User: Which surface of the target does the binder cover? The target is a bacterial toxin of the RelE/ParE family, from a type II toxin-antitoxin system, and the binder is a 63-residue minibinder.

Target: MQIQFITPASQEFLAAIDFYEAQAPGLGEEFIFDVEGSLKLLADFPNLGSRGPAGTRRIHLHRFPYSLVYRFETDLLWIIAVEHQRRRPGFWMDRV

Starting binder: MDEEAERLLVEAKKAVEKGGRKSKKARRLRREIKEKLKNNPDISPTERRYFRFELLVLFPISS

In silico complex, binder last:
Amino acid sequence: MQIQFITPASQEFLAAIDFYEAQAPGLGEEFIFDVEGSLKLLADFPNLGSRGPAGTRRIHLHRFPYSLVYRFETDLLWIIAVEHQRRRPGFWMDRV
Amino acid sequence: MDEEAERLLVEAKKAVEKGGRKSKKARRLRREIKEKLKNNPDISPTERRYFRFELLVLFPISS
């Protein structure tokens, strides 16, 4: 199993880290831990996420109002978006 | 700023591109970067967080 971020998703990940660190010292690292835990879960259970459009799935982070939008085929799992729950649904659709 | 950790990260990115994430060189470089971050009191929290982010994106299923 391989997990990879597309570039826009990694940029969203970094932006969220910076946003939370600005809220309180150390909160950016807590966000990283939450994403890491979700990636480990997806490595074991890639079909866990709720189905969405264009063959994508999504899972919610444990502690933060974000979801990982991903697509899983064979042995490759692509993280398509690191999505804040208040963003427009499907803002990432041109990435698929 | 830890220049050695930055150089190792650049080398790790090259190693992944050339031989893949599971290559012996890529895995060695990942360990070296983690050790430098873990044991270096001169690395700022901001730098440590940046390197942790970069490592997770480069090796998403490794802690």

Model: It covers a largely hydrophobic patch running from the target's N-terminal Met1, Ile3 and Phe5 across helical residues including Phe13, Ile17, Ile32 and Leu39, with Glu21, Glu29 and Glu36 adding negative charge. The binder lays its third helix and the following loop on it. All structures here are computed, and each change in binding reflects how a prediction model scores the interface, not a measurement. Each design is compared with the template, the best design so far.

User: What does R49N do to the starting binder?

Model: Predicted affinity rises sharply, and this design becomes the template. Arg49, in the third helix, lies against the target's Ile17, Gly28, Glu29 and Ile32 and forms a salt bridge with its Glu21. Asn49 keeps both isoleucine contacts and hydrogen-bonds to that glutamate, so a compact polar group may fit better. Elsewhere, the binder's Arg21 gains a hydrogen bond to the target's Ile3 backbone, while its Val57 loses the target's Phe13.

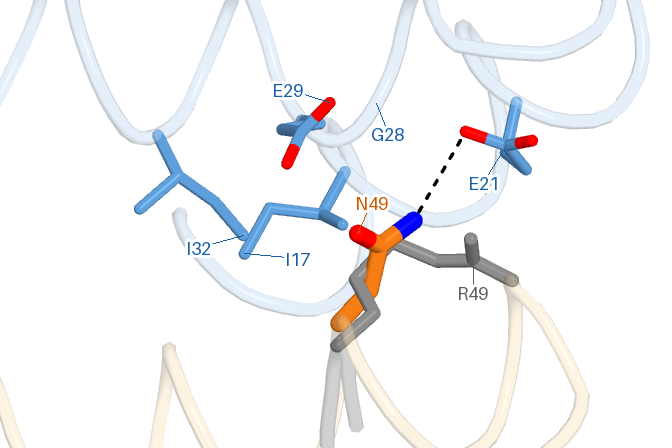
R49N, with the old side chain gray, the new one orange, and target residues Ile17, Glu21 and Ile32 blue. Here and below, any dashes link polar atoms that lie close in one sampled model; a bond that most other predictions lack is treated as absent in the text.

User: And R21Q, in a binder loop?

Model: It is predicted to be helpful and is carried forward. Glutamine makes the same bond to the target's Ile3 backbone, which needs no charge. The gain may lie elsewhere, as the binder's Arg52 and Val57 now touch the target's Ile32 and Phe13, respectively.

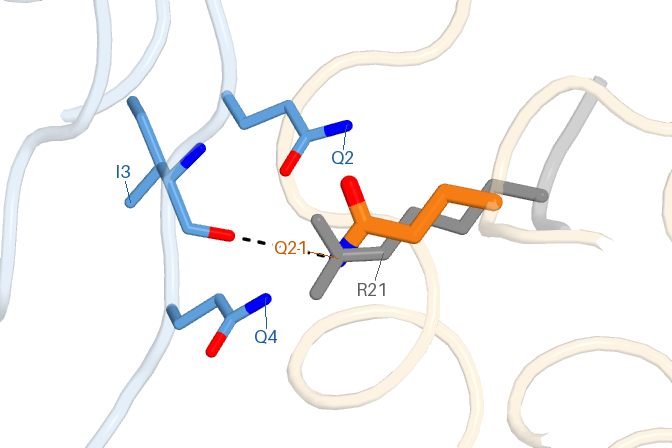
R21Q beside target residues Gln2, Ile3 and Gln4.

User: What about Q21M at the same position?

Model: This design is inferior by the score, so Gln21 stays. Methionine rests against the target's Gln2, but its side chain cannot donate the hydrogen bond to Ile3. The binder's Arg52 and Val57 also lose contacts, suggesting a looser fit along the helix.

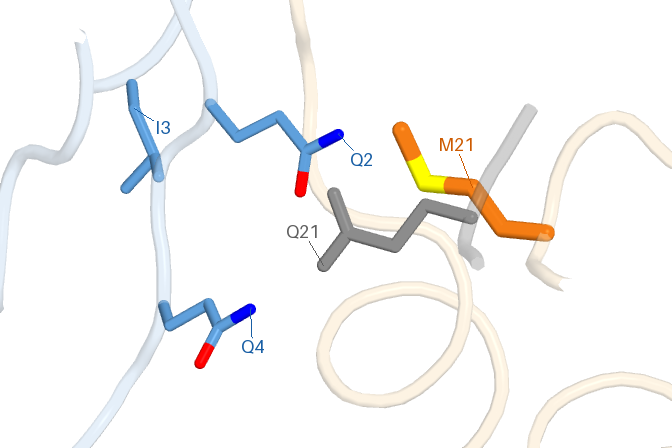
Q21M with the target's Gln2, Ile3 and Gln4.

User: How does L56F fare in the third helix?

Model: Predicted affinity falls steeply. Leu56 sits against the target's Phe13, Glu36 and Leu39, and phenylalanine adds Phe5 and Val35. However, the binder's Gln21 loses its hydrogen bond, and its Arg52 and Val57 each lose a contact. The ring probably gains its extra neighbors by displacing the rest of the binder.

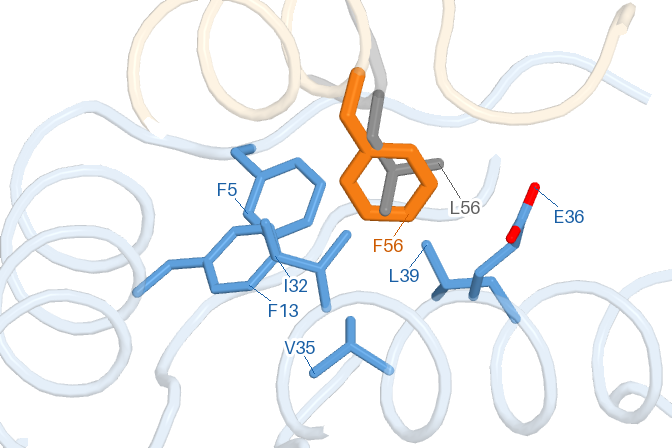
L56F among the target's Phe5, Phe13, Val35, Glu36 and Leu39.

User: Suppose the mutation is L56K instead?

Model: That is predicted to be very damaging. Lysine forms a salt bridge with the target's Glu36, but the contacts with Phe13 and Leu39 vanish and the binder adopts a different pose. An ion pair seems a poor substitute for hydrophobic packing here.

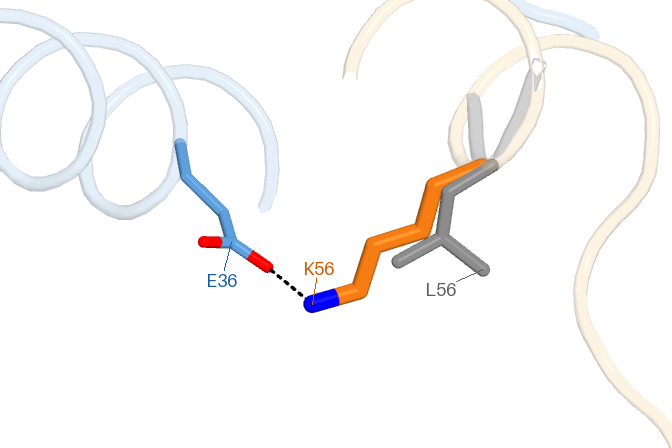
L56K near the target's Glu36, with the binders superimposed.

User: What happens with F53Y and V57I together?

Model: The pair is predicted to be tolerated, without a gain, so the template stands. Tyr53 keeps phenylalanine's contacts with the target's Ser10, Phe13, Leu14 and Ile17 and adds a hydrogen bond to the Ser10 backbone. Ile57, like valine, touches the target's Phe5, Ser10 and Phe13. The binder's Gln21 loses its bond, but these similar shapes preserve the helix's packing.

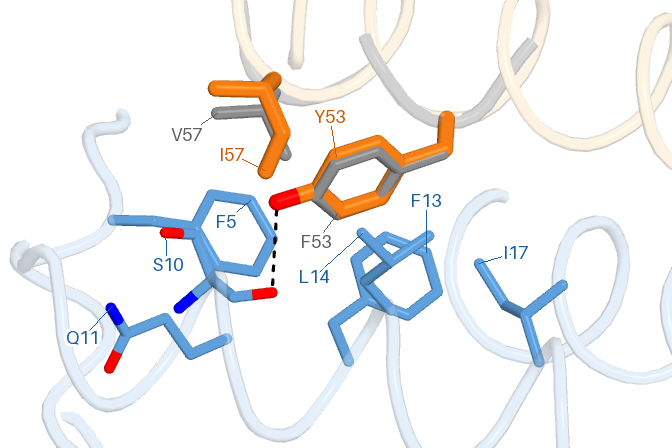
F53Y and V57I against the target's Phe5, Ser10, Phe13, Leu14 and Ile17.

User: And L56A?

Model: It is far inferior by the score, and the model cannot place the binder with confidence. Alanine is probably too short to fill leucine's space between the target's Phe13 and Leu39.

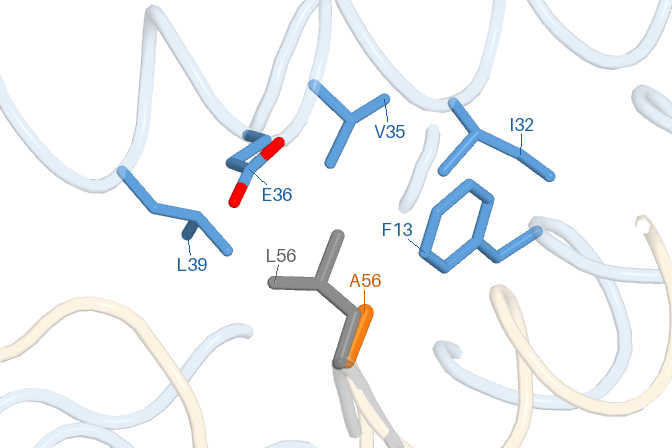
L56A overlaid on the template's pose, by the target's Phe13, Glu36 and Leu39.

User: What if R52L is combined with L56K?

Model: Predicted affinity drops heavily, and no reliable pose emerges. In the template, Arg52 pairs with the target's Glu29 and leans on its Ile32. Leucine cannot form that salt bridge, but L56K alone is already predicted to be very harmful, so the effect of R52L is unknown.

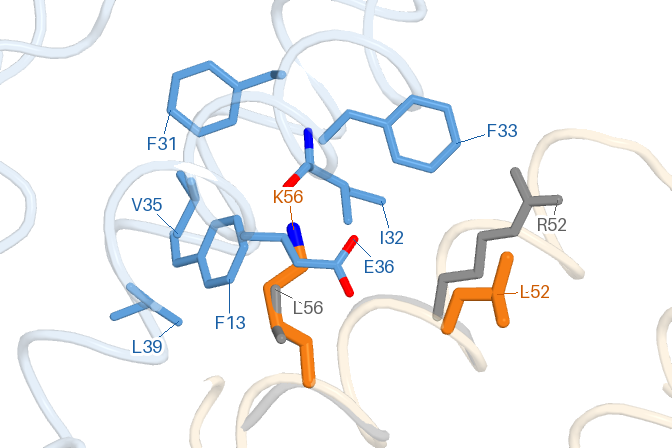
R52L and L56K overlaid on the template's pose, near the target's Phe13, Ile32, Glu36 and Leu39.

User: How about N49Y?

Model: The mutation is predicted to be strongly harmful. Tyrosine still hydrogen-bonds to the target's Glu21, but it lies against that residue and Glu29 instead of Ile17 and Ile32. The bond alone is apparently not enough, and the ring may be too large for asparagine's niche.

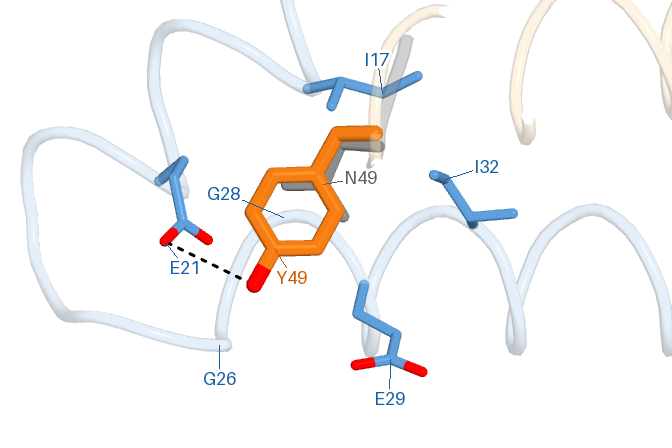
N49Y amid the target's Ile17, Glu21, Glu29 and Ile32.

User: What comes of F53Y with V57W?

Model: The design is much inferior by the score, with no trustworthy pose. Since Tyr53 is tolerated alongside Ile57, suspicion falls on tryptophan, which may not fit where valine meets the target's Phe5, Ser10 and Phe13.

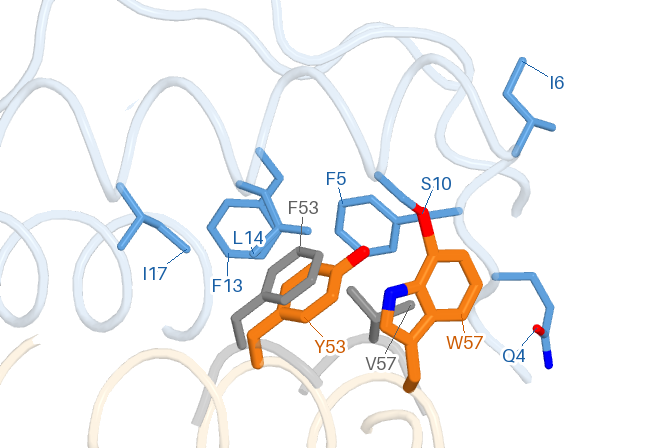
F53Y and V57W with the target's Phe5, Ser10, Phe13 and Ile17.

User: And F53W with V57L?

Model: Predicted affinity falls a long way, and the binder's placement is uncertain. The template's Phe53 and Val57 both touch the target's Ser10 and Phe13. A wider ring or a differently branched chain could crowd that shared surface, but the two effects cannot be separated.

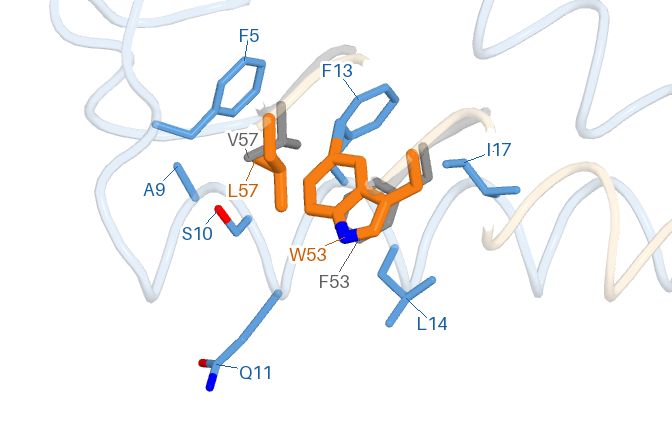
F53W and V57L near the target's Phe5, Ser10, Phe13 and Leu14.

User: What does I61V do in the binder's final loop?

Model: It is predicted to be harmless, though no improvement, and is not kept. Ile61 touches the target's Met1, Ile3 and Ala43. The shorter valine retains the last two, so the Met1 contact appears dispensable.

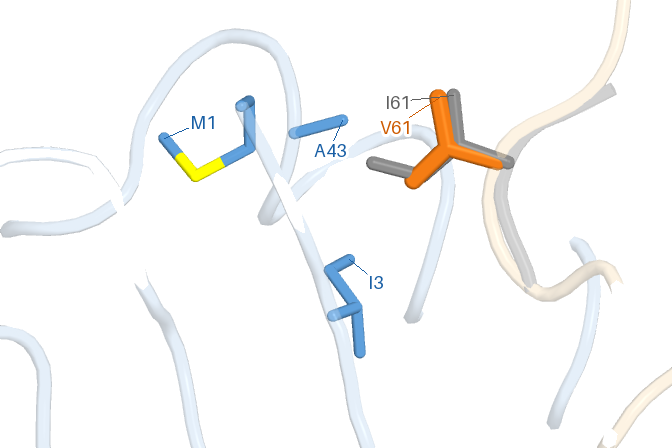
I61V beside the target's Met1, Ile3 and Ala43.

User: How do K36I and I61L do as a pair?

Model: They are predicted to be advantageous, and both enter the template. Binder position 36, in the second helix, makes no stable target contact as lysine or isoleucine. Leu61 touches the target's Met1, Ile3 and Ala43 just as isoleucine does, while the binder's Arg52 loses the target's Ile32. These contacts do not explain the gain, and neither mutation can be credited alone.

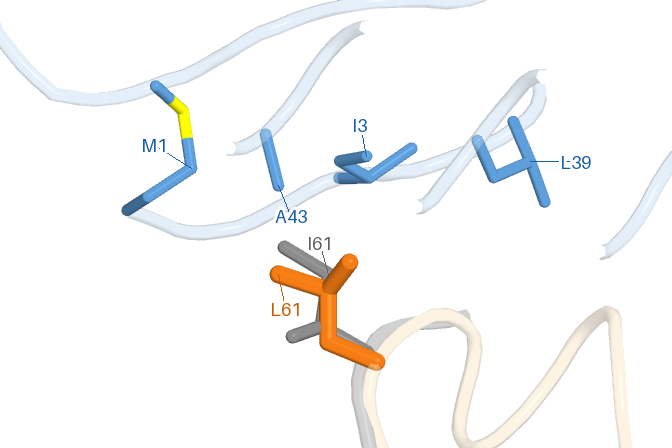
I61L with the target's Met1, Ile3, Leu39 and Ala43.

User: What about F53Y by itself?

Model: Predicted affinity is essentially unchanged, so Phe53 remains. Either ring covers the target's Ser10, Phe13, Leu14 and Ile17. Tyrosine again bonds to the Ser10 backbone, which may merely repay the cost of taking its hydroxyl out of water.

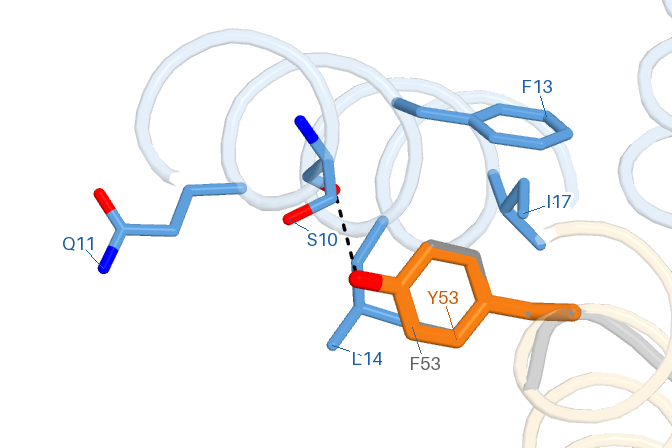
F53Y against the target's Ser10, Phe13, Leu14 and Ile17.

User: And Q21E?

Model: This is predicted to be tolerated, with no benefit, and the template stays. Here the binder's Gln21 only grazes the target's Gln2 and Ile3, and glutamate makes no lasting contact. There seems to be little left to lose at this position.

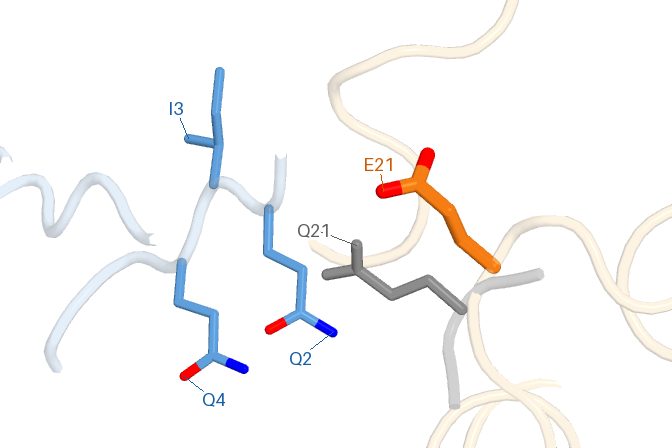
Q21E near the target's Gln2, Ile3 and Gln4.

User: How does V57W fare alone?

Model: It is predicted to be severely damaging, leaving no dependable pose. Val57 fits against the target's Phe5 and Phe13, where there is probably no room for an indole ring. This mutation alone could account for the result of pairing it with F53Y.

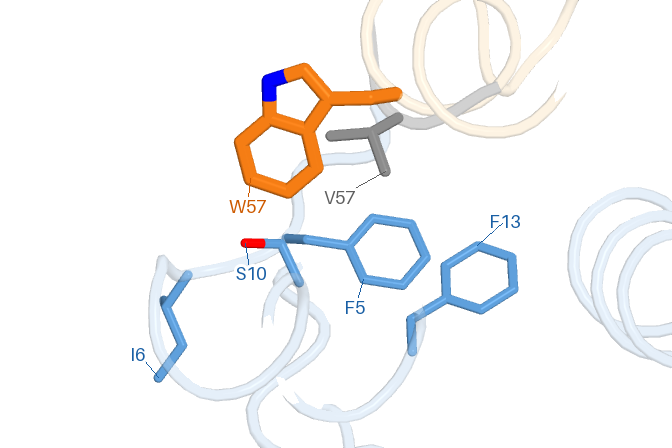
V57W by the target's Phe5, Ser10 and Phe13.

User: What is the effect of L61W?

Model: Predicted affinity declines greatly. Tryptophan touches the same target residues as leucine, Met1, Ile3 and Ala43, so the contacts offer no explanation. Its bulk may simply suit this site less well than an aliphatic chain.

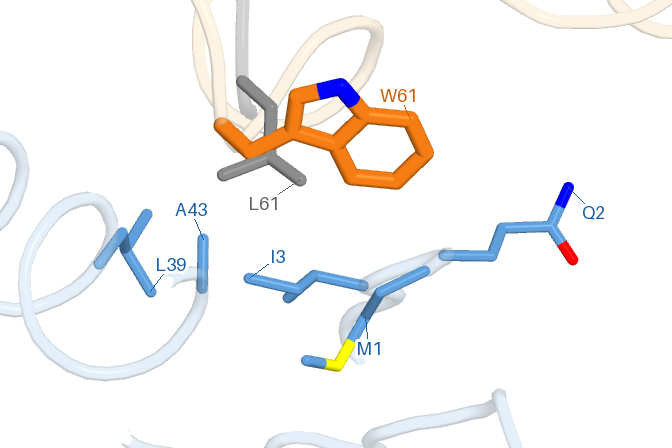
L61W among the target's Met1, Ile3 and Ala43.

User: What about N49F?

Model: That design is far inferior by the score, and the model settles on no convincing pose. Phenylalanine cannot make asparagine's hydrogen bond to the target's Glu21 and, like tyrosine, may be too bulky beside Ile17 and Ile32.

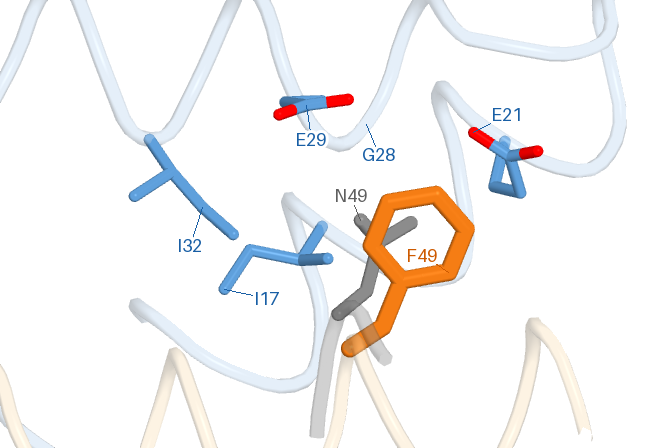
N49F with the target's Ile17, Glu21 and Ile32.

User: And R52Y together with F53L?

Model: The combination is predicted to be highly harmful, and the pose is unresolved. It removes both the charge that pairs with the target's Glu29 and the ring covering its Ser10, Phe13, Leu14 and Ile17. Either loss could be responsible.

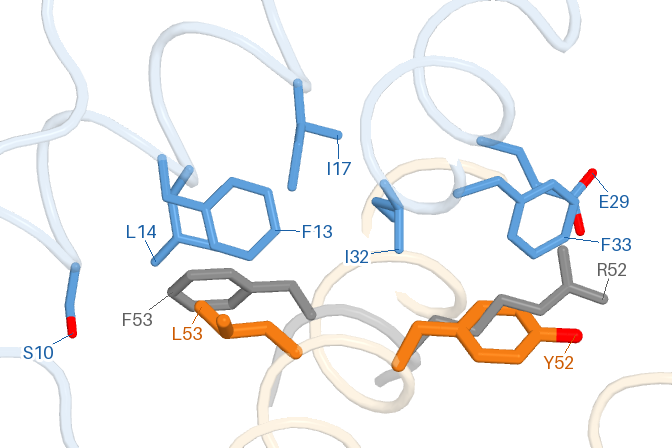
R52Y and F53L near the target's Phe13, Leu14, Ile17 and Glu29.

User: Which design is best overall?

Model: The one carrying R21Q, K36I, R49N and I61L. It is far superior to the starting binder by the score, and its interface is predicted with confidence.

Final binder: MDEEAERLLVEAKKAVEKGGQKSKKARRLRREIKEILKNNPDISPTERNYFRFELLVLFPLSS

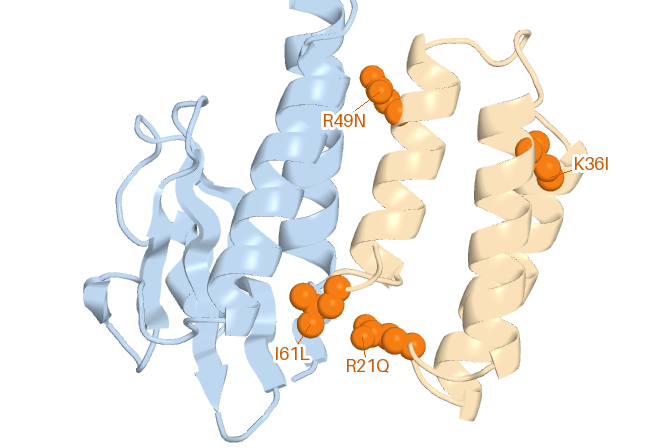
The final complex, with the target pale blue, the binder pale orange and the mutated side chains as orange spheres.

User: What does this target want from a binder?

Model: The predictions favor a closely fitted hydrophobic face on the binder's third helix. That means phenylalanine or tyrosine at 53 over the target's Phe13, Leu14 and Ile17, leucine at 56 against its Phe13 and Leu39, and a small branched residue at 57, valine or perhaps isoleucine, against its Phe5 and Phe13. In the following loop, Pro60 and an aliphatic residue at 61 cover the target's Ile3.

At the acidic edge, they favor a compact, polar Asn49 bonding to the target's Glu21. The binder's Arg52 pairs with the target's Glu29, although it is never changed alone. Binder position 21 is peripheral, with glutamine preferred to arginine or methionine, and glutamate tolerated.

The predictions argue against aromatic rings at binder positions 49 and 56, tryptophan at 57 or 61, and alanine or lysine at 56. Extra contacts or a new salt bridge bring no predicted benefit when they come at the expense of the existing fit.